Scientist: The target is the SseB protein N-terminal domain-containing protein from Microterricola.

Target sequence: MSAARPATALERAIARAQQGSISPVTLLWTLSASEIVLLGMEKPPAGALPSSPFLLEDGAKTLLALFTHEDRAQPFLEANPATAPVSGMTVLTRLPDGLGIIVNPGSRLGCEIPAASISEFVEELLSTVIEGSDHAARADAHAVGLRPRIASPCTAQLV

Starting minibinder: SIHLKIDGKIYEINDDDLEVADESKNSEIYYVDLGGHEVIIFVFFVDGDTYKVIVADDEVVARLR

Backbone model:
């Protein structure tokens, strides 16, 4: 039963991951390709992460709070008044070691991503998209023609 | 159009077959139906005319086991 309607591609991926219809790695690729909202105490320069971001503590875990769009952040704005739109790619590649992520805290279309899962994914992300390492099957693609493919854990033989 | 190579086979995907899921400054997300299952395509813009394409097909991974 669908309890909430996704408003973004990332929310759709979260809903599907909750149902077991897509893998956690596919969810992380979706996050990487999404623009999301961070909260903090002071507005950072455009495209930068807040210096004092909204964090949640859950026992021994510290989680960076992300929001799929501004509506999901509304309950937290009084305590964290600065909003910063940022790419998921930037968040993932600049996230300090040991930090997990919680997307849309308090929402049915939310999820928690453990720090270990992020660390494993970021190695692939950096080698595949940013560094273009040959052993990571770099894709130099254009809108037409054959393209080198980058295999994800959910697709074994893409070039 | 986009050409994908999956399991040694080449699929030509026309712009009409792509559902735009998201468009942002540095990346795009598309859904496409390939033979009855959904494939998700991520396009990351690296610089000027260079971009990287990542294809997620959870069903292909299941078939390869």
């Amino acid at each position: 039963m669908s309890a909430a309607r996704p408003a973004t591609a990332l929310e759709r991926a979260i809903a599907r991951a909750q149902q077991g219809s897509i893998s956690p790695v596919t969810l992380l690729w979706t996050l990487s390709a999404s623009e999301i909202v961070l909260l903090g105490m002071e507005k950072p320069p455009a495209g930068a992460l807040p210096s004092s971001p909204f964090l949640l503590e859950d026992g021994a875990k510290t989680l960076l709070a992300l929001f799929t769009h501004e509506d999901r952040a509304q309950p937290f704005l009084e305590a964290n008044p600065a909003t910063a739109p940022v790419s998921g790619m930037t968040v993932l590649t600049r996230l300090p070691d040991g930090l997990g992520i919680i997307v849309n805290p308090g929402s049915r279309l939310g999820c928690e991503i453990p720090a270990a899962s992020i660390s494993e994914f970021v190695e692939e992300l950096l080698s595949t998209v940013i560094e273009g390492s040959d052993h990571a099957a770099r894709a130099d693609a254009h809108a037409v023609g054959l393209r080198p493919r980058i295999a994800s854990p959910c697709t074994a033989q893409l070039v | 159009s986009i050409h994908l190579k999956i399991d040694g086979k080449i699929y030509e995907i026309n712009d009409d077959d792509l559902e735009v899921a998201d468009e942002s400054k540095n990346s795009e997300i598309y859904y496409v139906d390939l033979g009855g299952h959904e494939v998700i395509i991520f396009v990351f813009f690296v610089d000027g005319d260079t971009y990287k394409v990542i294809v997620a097909d959870d069903e292909v991974v299941a078939r390869l086991r």

Nothing here is measured: structures and outcomes alike are computed.

What does D22E+E59K+L64T do to the binder?

Colleague: It outperforms the start in silico and becomes the working design. In a new binding orientation, strand residue E22 rests against the target's A9 and hydrogen-bonds to its backbone, where D22 only grazed the surface. Glutamate's extra reach may help, but no edit is isolated. Positions 59 and 64 make no lasting contact before or after.

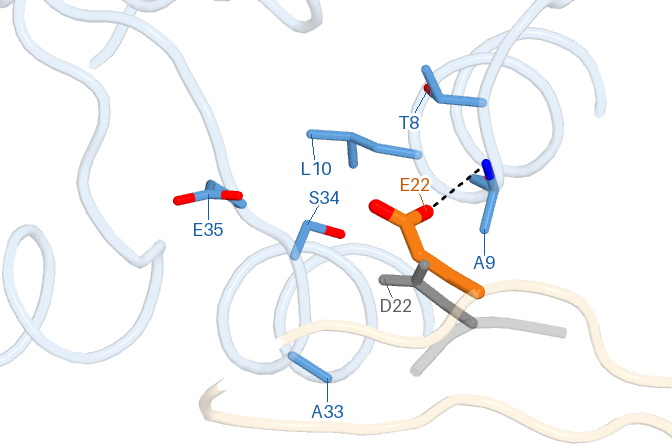
D22E near target A9 and E35, with the old side chain gray, the new one orange and target residues blue. Dashes in these pictures mark polar contacts in a single prediction; the discussion ignores those that don't recur across predictions.

Scientist: What about E38L?

Colleague: It is predicted to diminish binding sharply. The binder's E38, on a strand, forms a salt bridge with the target's helical R16. Leucine cannot pair with that charge, and the variant has no reliable predicted placement, suggesting that the bridge is an anchor.

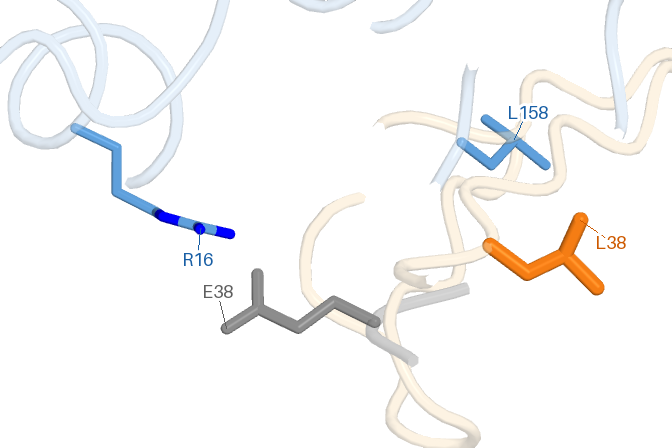
E38L overlaid on the earlier pose, with target R16 and L158.

Scientist: And I6T+E38D+V61A?

Colleague: This variant underperforms badly in silico. D38 still pairs with the target's R16, but the binder sits differently. The shorter acid may constrain it, or shrinking I6 and V61, strand residues with no stable hold on the target, may weaken its fold.

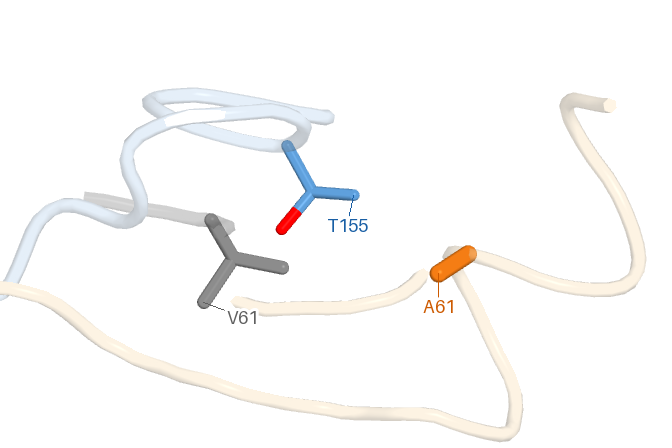
V61A near target T155, with the old binder overlaid on the new pose.

Scientist: How does K5Q+I40N+D58V fare?

Colleague: Predicted binding diminishes greatly. The binder's loop residue D58 lay against target I22 and hydrogen-bonded to S23 and T26. Valine's side chain cannot hydrogen-bond, and those contacts vanish as the binder reorients, a plausible cause. N40 meets target T26 more closely than I40 did, while position 5 stays unengaged.

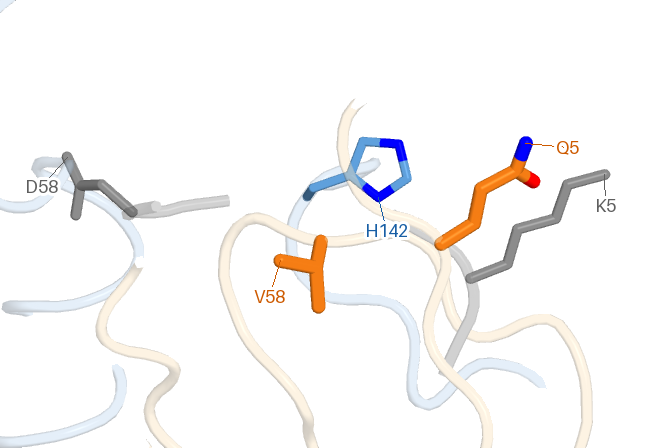
D58V and K5Q near target H142, with the old binder overlaid on the new pose.

Scientist: What happens with A21Q+E22M+V60L?

Colleague: In silico it underperforms by a wide margin. In an altered pose, M22 touches target A9 and S34 but lacks E22's hydrogen bond, and L60 loses V60's contact with target W29. Q21, like alanine, only brushes target A9. Either loss could contribute.

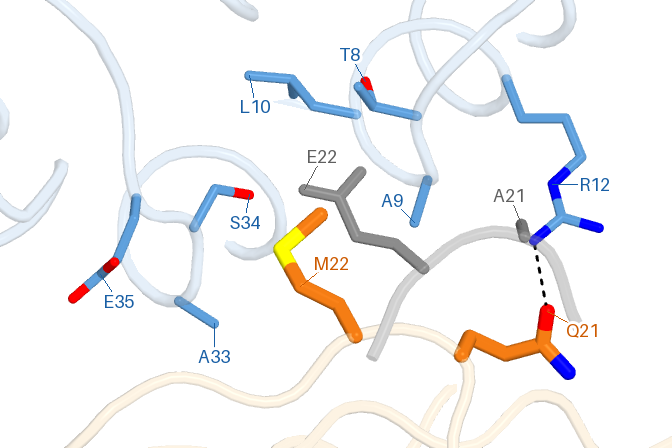
E22M and A21Q, with target A9, R12 and S34.

Scientist: And N26H alone?

Colleague: Predicted binding is essentially unchanged, so the working design stays. The binder's loop residue N26 skimmed target S87. After a small shift, H26 and the binder's S24 hydrogen-bond to target E35. Such bonds may merely replace bonds to water.

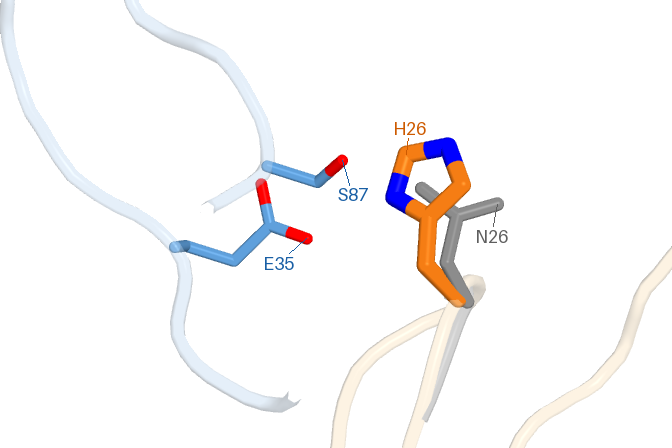
N26H with target E35 and S87, the old binder overlaid on the new pose.

Scientist: What does R63K do?

Colleague: It is predicted to boost binding and joins the working design. On the binder's last strand, lysine keeps arginine's salt bridge to target E124 and its packing against E124 and T128, and adds a hydrogen bond to T128. Its compact charged tip seems to suit this helix, although the binder moves slightly and its V60 loses hold of target W29.

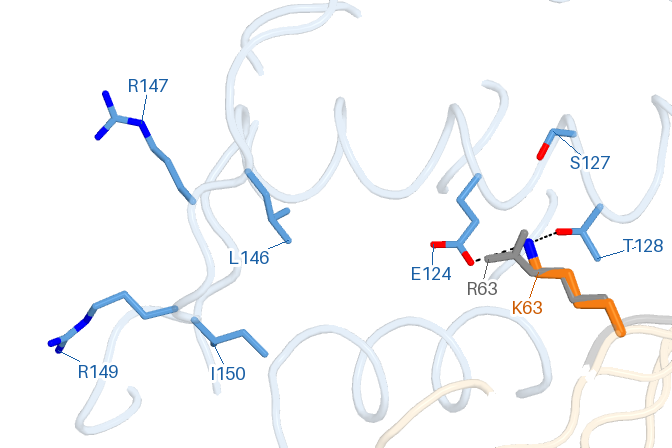
R63K with target E124 and T128.

Scientist: How about N26K+S27A+E28A?

Colleague: The variant outperforms the working design in silico and replaces it. K26 lies along target S87, which asparagine hardly reached. A27 still touches target A33, without serine's hydrogen bond, and position 28 remains peripheral. As the binder adjusts, its E22 engages target S34 and the E35 backbone, and its I29 meets target T30. Better seating may explain the gain, with the credit undivided.

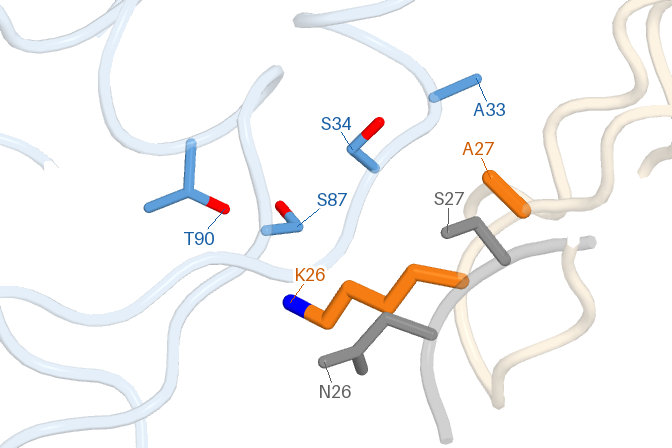
S27A and N26K, with target A33, S34 and S87.

Scientist: What about V46L+V60I+K63R?

Colleague: It underperforms in silico. R63 keeps the bridge to target E124 but loses the hydrogen bond to T128, consistent with the earlier preference for lysine. The larger L46 trades target M89 for I130, and I60 reaches target W29 more fully. The binder's S24 and F44 also gain contacts, evidently without compensating.

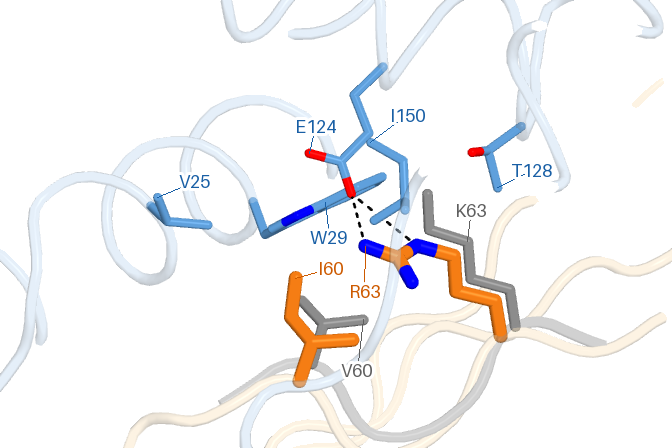
K63R and V60I, with target W29, E124 and T128.

Scientist: And A21D?

Colleague: A steep drop in binding is predicted. The binder's A21, on a strand, only grazed target A9. Aspartate forms a salt bridge with target R12, but in a different overall pose. The new charge pair may come at the expense of a better arrangement.

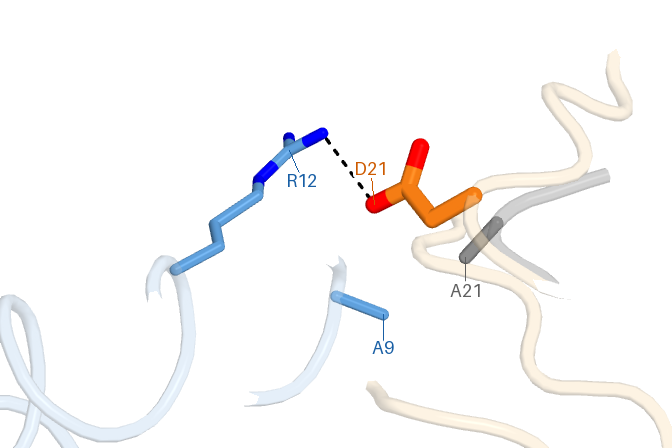
A21D with target A9 and R12.

Scientist: What comes of A28P+F42Y+A56I?

Colleague: That combination underperforms heavily in silico. Y42 keeps phenylalanine's packing against target W29 and T30, adding hydrogen bonds to T30 and the T26 backbone. But the binder slides, its E22 releasing target S34 and E35, and its Y31 leaving target R12. Neither P28 nor I56 holds the target, and proline may distort its strand.

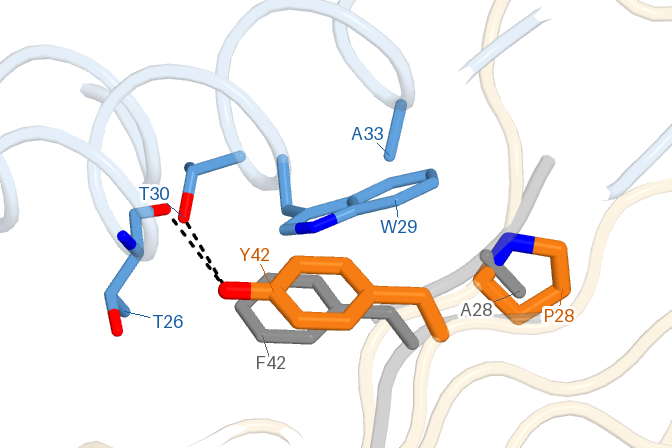
F42Y and A28P, with target T26, W29, T30 and A33.

Scientist: How does R65W do?

Colleague: It is predicted to diminish binding. The binder's terminal arginine had no persistent partner. Tryptophan settles against target H135 and A137 and hydrogen-bonds to the H135 backbone, while the binder's K63 loses its packing against target E124. The new contact may tug the binder out of position.

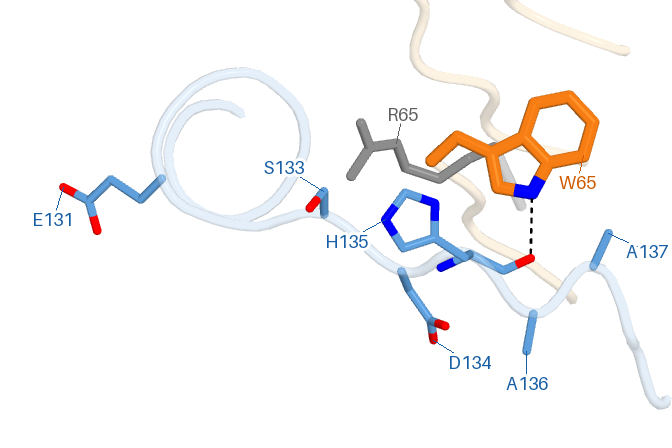
R65W with target H135 and A137.

Scientist: And E22Y+K26D+K59E?

Colleague: Binding is predicted to diminish markedly, with the binder reoriented. Y22 retains the contacts with target S34 and the E35 backbone and adds A33. D26 loses target S87, and position 59 remains unengaged. Putting an acid near target E35 might be unfavorable, but these edits cannot be separated.

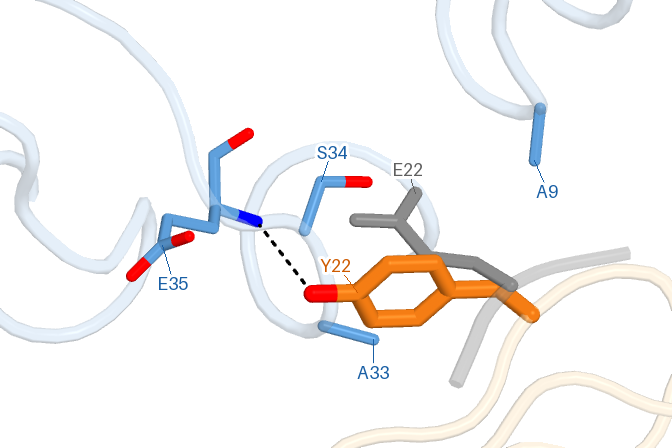
E22Y with target A33, S34 and E35, the old binder overlaid on the new pose.

Scientist: What does H3Y change?

Colleague: It performs about level with the working design in silico and is not kept. Neither ring, on the binder's first strand, engages the target consistently. A slight movement separates the binder's I29 from target T30, at little apparent cost.

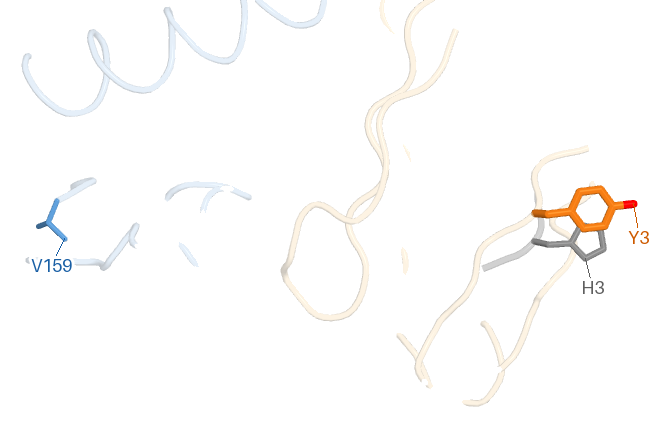
H3Y with target V159.

Scientist: How about L4Y+K26R+F42H?

Colleague: This one strongly underperforms in silico. H42 keeps target W29 and T30, adding A33 and a hydrogen bond to T30, yet a polar ring may suit this largely nonpolar patch poorly. R26 still meets target S87. Position 4 stays off the interface, though tyrosine could disturb the fold. The binder's I29 and K63 also lose packing, against target T30 and E124 respectively.

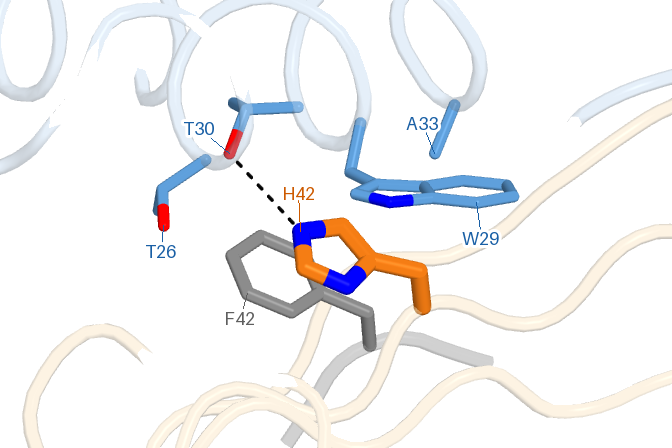
F42H with target T26, W29, T30 and A33.

Scientist: And K5E+F42M+K63Q?

Colleague: The prediction is diminished binding. Neutral Q63 hydrogen-bonds to target E124 but gives up the salt bridge and T128. Flexible M42 keeps target W29 and swaps T30 for A33, while previously unengaged position 5 gains a backbone hydrogen bond with target H142. The binder's V46 also leaves target M89. Losing the charge pair or the ring could each matter.

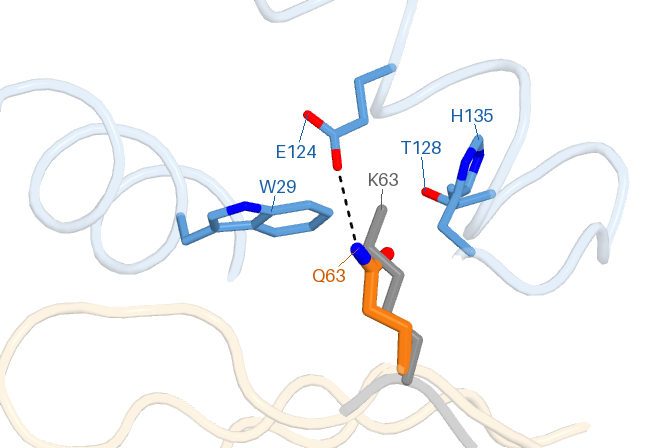
K63Q with target E124 and T128, the old binder overlaid on the new pose.

Scientist: Which design is best overall?

Colleague: The one carrying D22E+N26K+S27A+E28A+E59K+R63K+L64T. It far outperforms the start in silico, with a confidently predicted interface.

Final sequence: SIHLKIDGKIYEINDDDLEVAEESKKAAIYYVDLGGHEVIIFVFFVDGDTYKVIVADDKVVAKTR

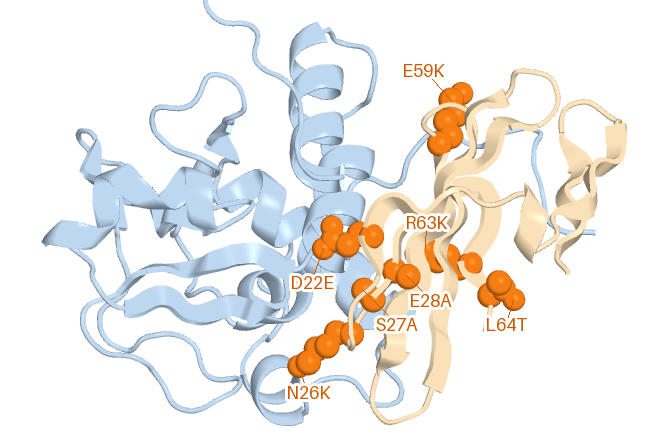
The final complex, with the target pale blue, the binder pale orange and side chains differing from the start as orange spheres.

Scientist: So what does this target want from a binder?

Colleague: The predictions favor a nonpolar sheet face over the target's helical W29, T30 and A33. The binder supplies aromatic F42 and F44 with aliphatic A27, I29 and V53. Around them, its V46 meets target M89, Y51 meets V129, and Y31 meets R12.

At the rim, they favor binder glutamate 38 for target R16, aspartate 58 for S23 and T26, and lysine 63 for E124 and T128. Binder E22 against target S34 and E35, and K26 against S87, also fit, though both arrived alongside other edits.

They disfavor leucine at binder position 38, aspartate at 21 and tryptophan at 65. Every variant replacing F42 or D58 also underperforms in silico, always with other edits present. An added hydrogen bond or salt bridge seems to be of little use when it displaces the contacts already holding the binder.